The target is the sulfurtransferase TusA: MNFDVELNTLGMQCPVPIVKTAKKMKELQIGQVLKVISDDEGIKEDMPAWCKTTGNEFLGLEESGGQYTVYVKKVVG

The starting binder is a nanobody (VHH), with residues numbered sequentially along each chain: QVQLVESGGGLVQAGGSLRLSCAASGFIDDSFLTAWFRRAPGKEREFVAAIFRPRGSLFYTDSVKGRFTISRDHAKNTVSLQMNSLRPEDTAVYYCATLDLRLFEGYWGQGTRVTVSA

Modelled complex:
Amino acid sequence: MNFDVELNTLGMQCPVPIVKTAKKMKELQIGQVLKVISDDEGIKEDMPAWCKTTGNEFLGLEESGGQYTVYVKKVVG
Amino acid sequence: QVQLVESGGGLVQAGGSLRLSCAASGFIDDSFLTAWFRRAPGKEREFVAAIFRPRGSLFYTDSVKGRFTISRDHAKNTVSLQMNSLRPEDTAVYYCATLDLRLFEGYWGQGTRVTVSA
């Protein structure tokens, strides 16, 4: 999946990947896609919930070998 | 603006319990992360527990798992930390903090002192 910015959160436990996602999203323009890499299983449910609550778009999640790659789109300024 | 007021600190013997409360004034919704931090004498502030409001997920630092419980009362705009089986090393000033996860704006309380005697 195409993305504009990548955020590596490997080795970090929730809630840190969500906090870093929120911080990075502030730097993005509306329409840009952030790729988030994590090895914390909690991101599978926490990232969609964060998107739903904040109004940003959850584009998808890929899982391989204990790593999770999440794509989120900035929709709200 | 959000203002946070902690309460519930005090002196307690080892093995005892305390319940800390963090009352928020101002708007807080499910796009916020609320956490407790603590600073022991001579040490840096460390993470204790957090509640990720969008899903209600709970997180704890390893040294408090099974002893501390973070919870919220949505109707009263309050987050609490129930601290059981307290140990002298839990002695610290405990701070409530909340972060707006959409705007990335953070707010801190003034802290409440917890002293655990042997």

All structures and binding changes here are computed predictions, not measurements.

## Mutant 1: F104D

The binder's F104, in CDR3, rests against V19, A22, K23 and K26 on a target helix. For the F104D mutant, predicted affinity declines. No reliable bound structure emerges, but aspartate probably cannot replace the ring's broad nonpolar contact, even with two target lysines nearby. The starting design remains the parent.

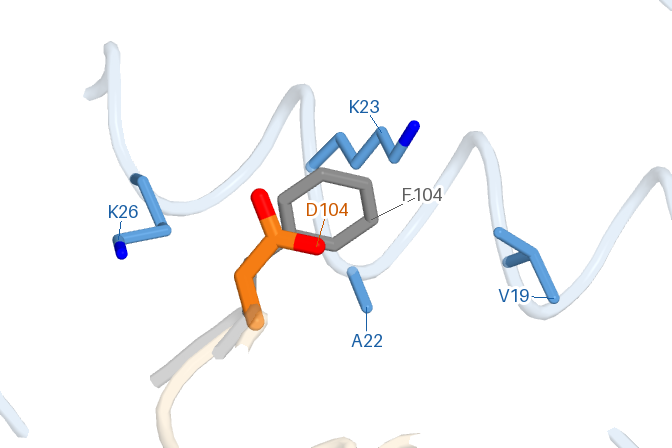
F104D beside target V19, A22, K23 and K26, with the old side chain in gray, the new one in orange and target residues in blue. Throughout, dashed lines are the polar contacts of just the one model drawn; a bond that most other predictions lack is treated as absent in the text.

## Mutant 2: L99F and F104I

In CDR3, L99 touches target V19, part of the patch that F104 covers. Should L99F and F104I be made, recognition of the target is expected to deteriorate. The mutant's placement is uncertain. Both positions stay hydrophobic, so shape may matter as well as greasiness, though neither substitution can be blamed alone.

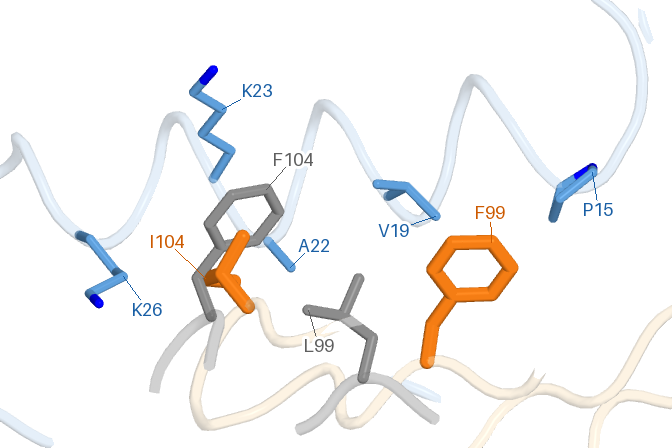
L99F and F104I with target P15, V19, A22, K23 and K26.

## Mutant 3: L101F

L101F changes a CDR3 leucine that nestles against target V19, A22 and W50 and hydrogen-bonds to W50 through its backbone. The predicted outcome for binding is a decline. The new contacts cannot be read with confidence, but a rigid ring may be too bulky for the space leucine fills.

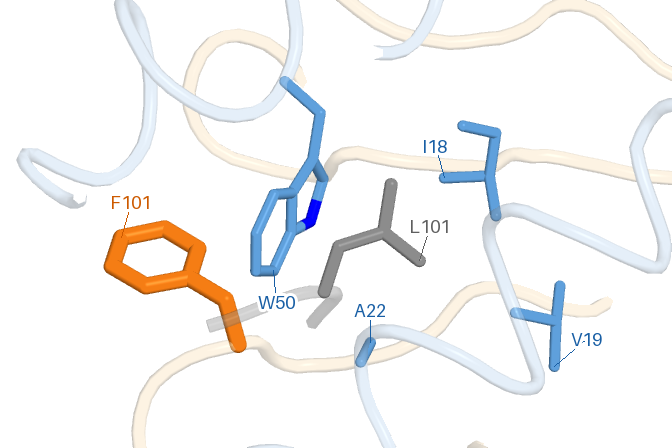
L101F laid onto the parent's pose, among target I18, V19, A22 and W50.

## Mutant 4: F52V and F104P

F52 in CDR2 lies against target I18, D46 and W50, while F104 covers the target helix from V19 to K26. So, the F52V/F104P mutant versus the parent: it is predicted to bind more weakly. It has no dependable docked structure. Losing both aromatic rings plausibly costs buried surface, and proline may also distort CDR3.

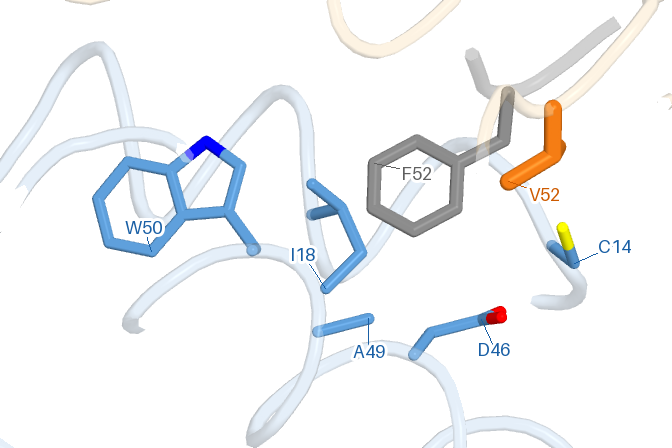
F52V with target C14, I18, D46, A49 and W50.

## Mutant 5: P54K and R102K

P54 in CDR2 touches target A49 and T53, and R102 in CDR3 leans on target T54. For the P54K/R102K mutant, computed affinity drops. How it would sit is unclear. R102K keeps the charge, so the likelier cause is trading a compact, loop-stiffening proline for a long, charged lysine.

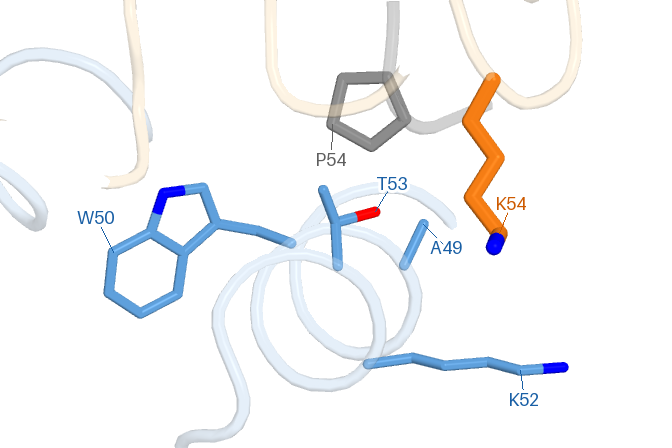
P54K near target A49, W50, K52 and T53.

## Mutant 6: F52R and R55Y

In CDR2, F52 contacts target I18, D46 and W50, while R55 touches target A49 and forms salt bridges with E45 and D46. With F52R and R55Y, recognition is predicted to worsen. No trustworthy pose results. Putting a charge against the target's I18 and W50 could be costly, but R55 goes at the same time. The parent is still the starting design.

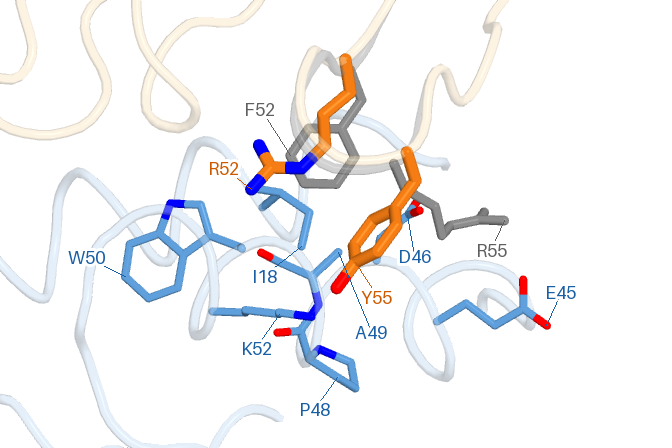
F52R and R55Y laid onto the parent's pose, with target residues including I18, E45, D46, A49 and W50.

## Mutant 7: R55T and F59I

R55T removes the arginine paired with target E45 and D46, and F59I replaces a CDR2 ring lying on target C14 and P15. The modelled outcome is better binding, and this mutant becomes the parent.

T55 still touches both acidic residues and hydrogen-bonds to target D46. I59 meets target Q13 and P15. Elsewhere, F52 picks up target P15 and L99 loses target V19. The salt bridges appear dispensable, perhaps because a short hydroxyl side chain can satisfy D46, although this pair cannot show which substitution supplies the gain.

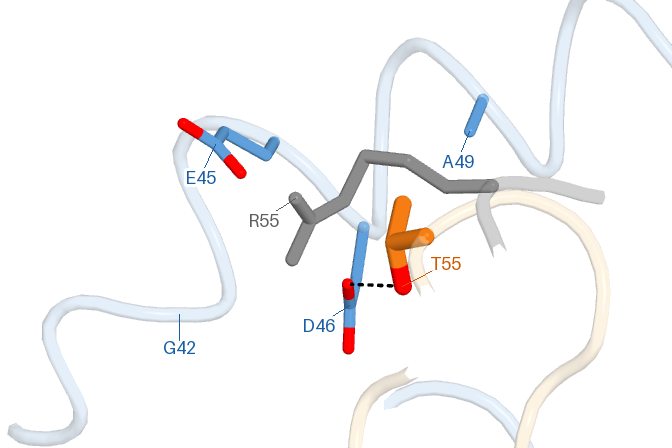
R55T beside target G42, E45, D46 and A49.

## Mutant 8: S57N and F104L

S57 in CDR2 touches target C14 and hydrogen-bonds to D46, and F104 still covers its target helix. Set against the new parent, the S57N/F104L mutant is predicted to bind far more weakly. Its geometry is unresolved. Asparagine may be too long to reproduce serine's bond, and leucine may cover less of the helix than a ring does.

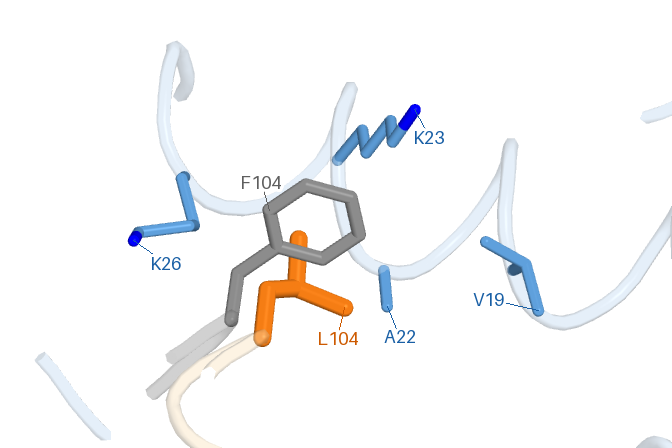
F104L with target V19, A22, K23 and K26.

## Mutant 9: G106W

G106 in CDR3 has no consistent contact with the target. For the G106W mutant, predicted affinity improves, and the substitution is carried forward. W106 makes no consistent contact either, but L99 regains its contact with target V19. A large residue in place of flexible glycine might steady the loop, though direct contacts do not explain the gain.

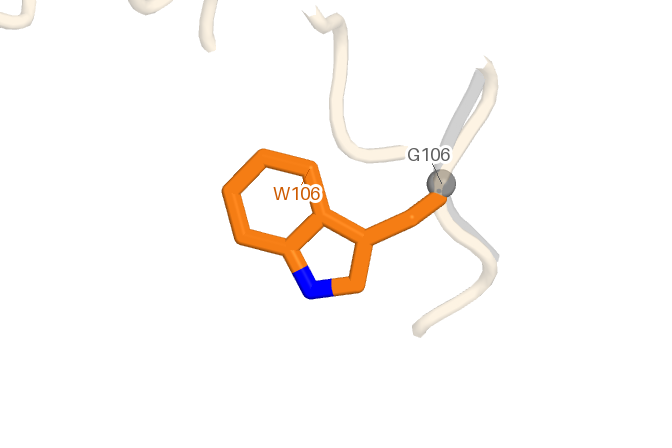
G106W, with no target residue close enough to be drawn.

## Mutant 10: S57L and I59Q

S57 now touches target P15 while bonding to D46, and I59 sits on target Q13 and P15. Should S57L and I59Q be made, recognition is expected to deteriorate sharply. The mutant cannot be placed reliably. Leucine has no hydroxyl to offer D46, and glutamine puts a polar group by the target's proline, so either could be a mismatch.

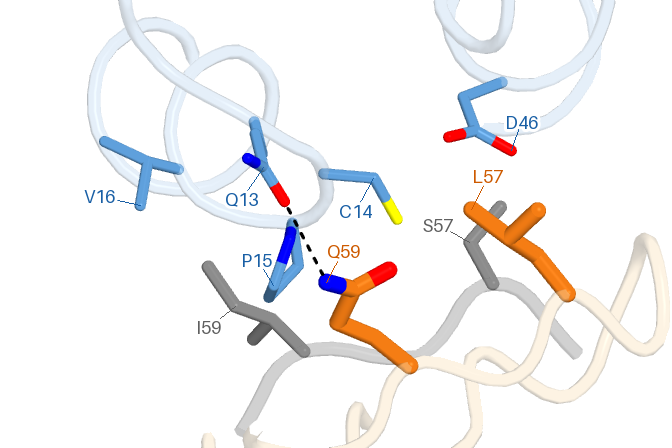
S57L and I59Q with target Q13, C14, P15, V16 and D46.

## Mutant 11: R102K

R102K alone replaces an arginine that, in this parent, hydrogen-bonds to the backbone of target T53. The predicted outcome for binding is essentially no change, so the parent stays. K102 rests on target T54, and L101 recovers its backbone bond to target W50, perhaps an even trade. This points toward P54K as the problem in mutant 5, although the parent differed there.

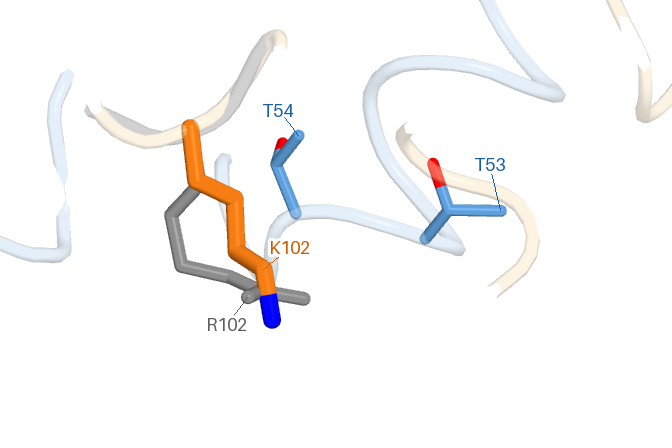
R102K next to target T53 and T54.

## Mutant 12: D30R and T55R

D30 in CDR1 only grazes target T53, whereas T55 contacts target E45 and hydrogen-bonds to D46. So, D30R/T55R versus the parent: the mutant is predicted to bind much more weakly. No convincing complex emerges. Restoring the long arginine at 55 may disrupt a close fit around target D46, but D30R could also contribute.

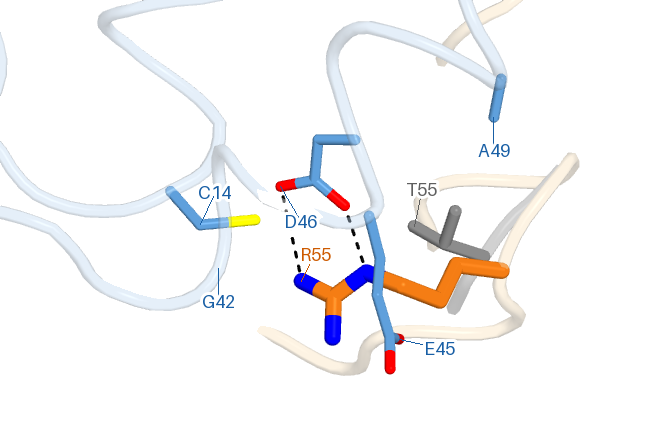
T55R with target C14, G42, E45, D46 and A49.

## Mutant 13: I59F

I59 lies against target Q13 and P15, and I59F restores the original ring. For this mutant, computed affinity declines, so isoleucine stays.

F59 returns to target C14 and P15, and P54 gains target A49. However, F52 and S57 both lose target P15, and L58 loses its backbone hydrogen bond to target Q13. This isolated reversion suggests that the smaller isoleucine lets the rest of CDR2 settle against the target loop.

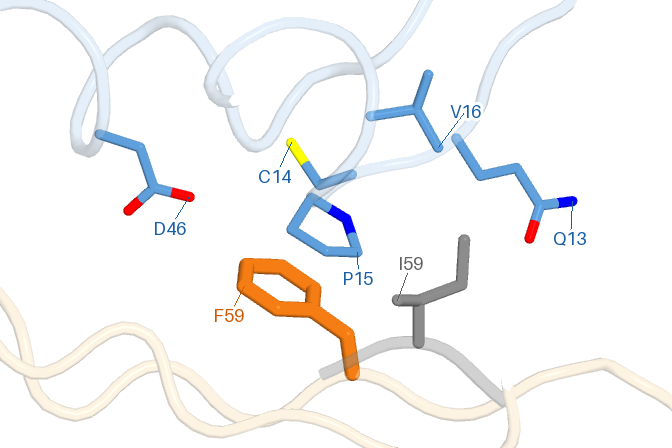
I59F beside target Q13, C14, P15, V16 and D46.

## Mutant 14: L58T and R102L

L58 in CDR2 bonds through its backbone to target Q13, and R102 bonds to the backbone of target T53. With L58T and R102L, recognition is expected to improve, and both enter the parent.

T58 only brushes target Q13, C14 and P15, while L102 lies against target T54 and V76. S31 gains contact with target T53, and L101's backbone bond to target W50 returns. Leucine may exploit a nonpolar patch that suits arginine and lysine less well, but its effect is not separated from that of L58T.

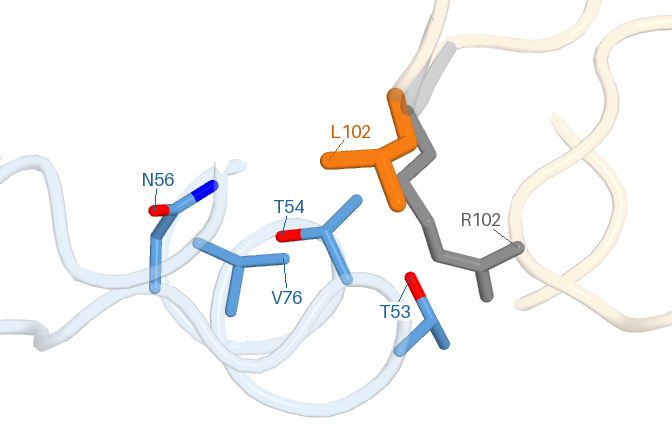
R102L with target T53, T54, N56 and V76.

## Mutant 15: D30R and R53L

D30R reverses the charge of a residue touching target T53, and R53L replaces a CDR2 arginine with no persistent target contact. The predicted result for binding is an improvement, making this the parent.

R30 barely reaches target T53, and L53 stays off the interface. S31 gains a hydrogen bond to target T53, while T55 loses contact with target E45. The benefit may be indirect, through loop positioning. Since D30R is tolerated here, T55R looks the likelier cause of mutant 12's loss.

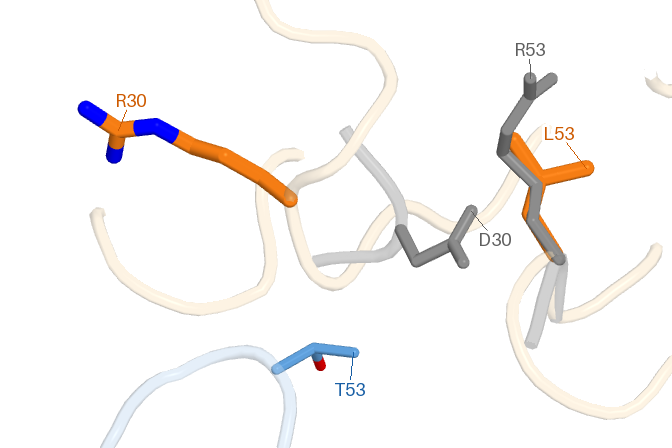
The binder's D30R and R53L, with target T53.

## Mutant 16: L101V

L101 fills the space by target V19, A22 and W50. Compared with the parent, the L101V mutant is predicted to bind more weakly and is dropped. V101 keeps the contact and backbone bond with W50 but no longer reaches V19 or A22. With phenylalanine also unfavorable, this site seems to suit leucine's intermediate size and shape.

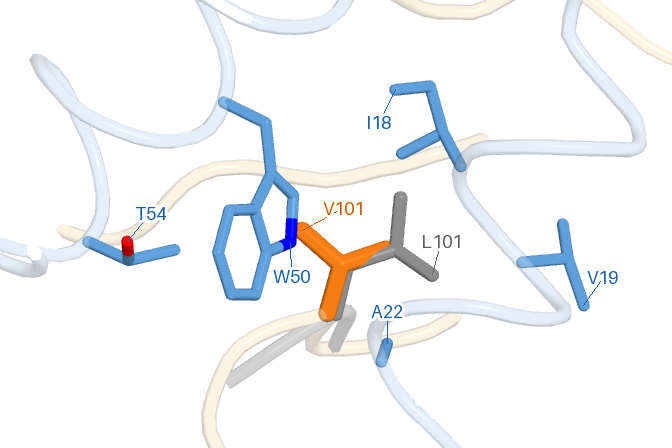
L101V among target I18, V19, A22, W50 and T54.

## Mutant 17: F52W and T55H

F52 contacts target P15, I18, D46 and W50, and T55 hydrogen-bonds to D46. For the F52W/T55H mutant, predicted affinity falls steeply, so neither is kept.

W52 gains a hydrogen bond to target D46 but loses W50, and H55 only skims target E45, D46 and A49. S57 shifts from target P15 to C14. F32 picks up target T53, but S31's bond and P54's contact with that threonine disappear. The larger side chains probably shift how the loops sit, with their shares of the loss unknown.

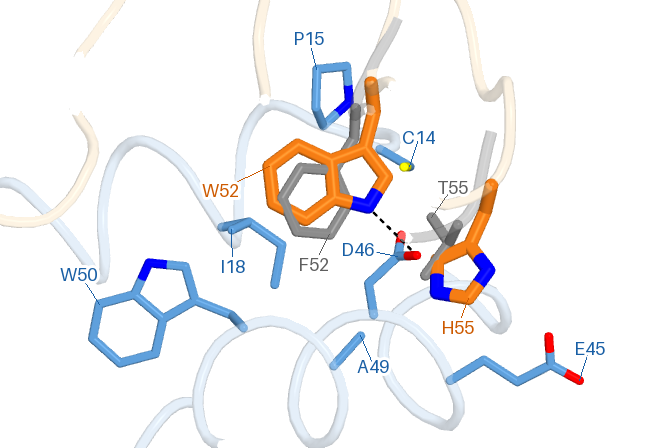
F52W and T55H with target C14, P15, I18, E45, D46, A49 and W50.

## Mutant 18: R30V and S31L

In CDR1, R30 lightly touches target T53 and S31 hydrogen-bonds to it. Should R30V and S31L be made, recognition is predicted to deteriorate, so the parent stands. Neither new residue holds a target contact, and P54 also loses target T53, although T55 regains target E45. Losing the serine hydroxyl is a plausible cause, but it is not tested alone.

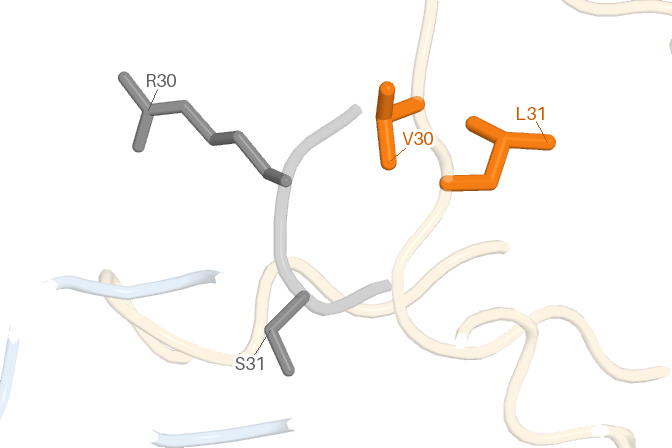
R30V and S31L, with the parent laid onto the mutant's pose and no target residue close enough to be drawn.

## The best design and what TusA wants

Mutant 15 is the best overall and is predicted to bind far better than the start, with a confidently modelled interface. It carries D30R, R53L, R55T, L58T, F59I, R102L and G106W.

Its sequence is: QVQLVESGGGLVQAGGSLRLSCAASGFIDRSFLTAWFRRAPGKEREFVAAIFLPTGSTIYTDSVKGRFTISRDHAKNTVSLQMNSLRPEDTAVYYCATLDLLLFEWYWGQGTRVTVSA

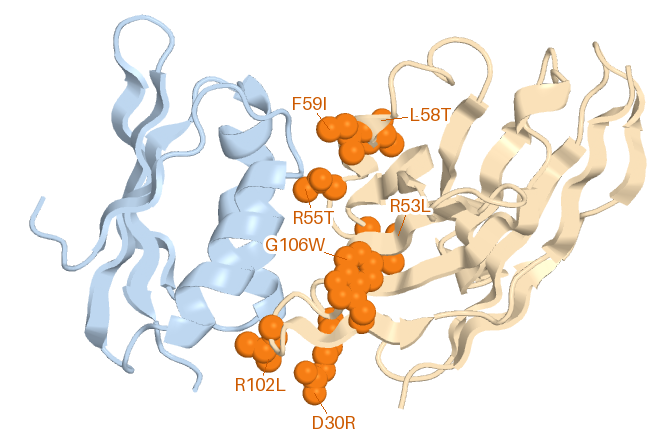
The whole final complex, with the target in pale blue, the binder in pale orange and side chains that differ from the start as orange spheres.

The predictions favor hydrophobic side chains of closely matched size. In CDR3, that means phenylalanine at 104 over target V19, A22, K23 and K26, and leucine at 101 against target V19, A22 and W50. L102, which arrives as part of a pair, extends this surface to target T54 and V76. In CDR2, phenylalanine at 52 spans target P15, I18, D46 and W50, and isoleucine at 59 joins CDR1's L33 around target P15.

For polar contacts, the favored design uses short hydroxyl side chains: T55 and S57 bond to target D46, and S31 bonds to target T53. Positions away from the interface also deserve a try, as G106W shows.

The predictions argue against aspartate at 104, phenylalanine or valine at 101, and phenylalanine at 59. With less certainty, because the evidence comes from paired substitutions, they also disfavor other replacements of F104, replacing F52 or P54, and putting larger residues at 31, 55 or 57. That includes arginine at 55, however inviting the target's acidic E45 and D46 look.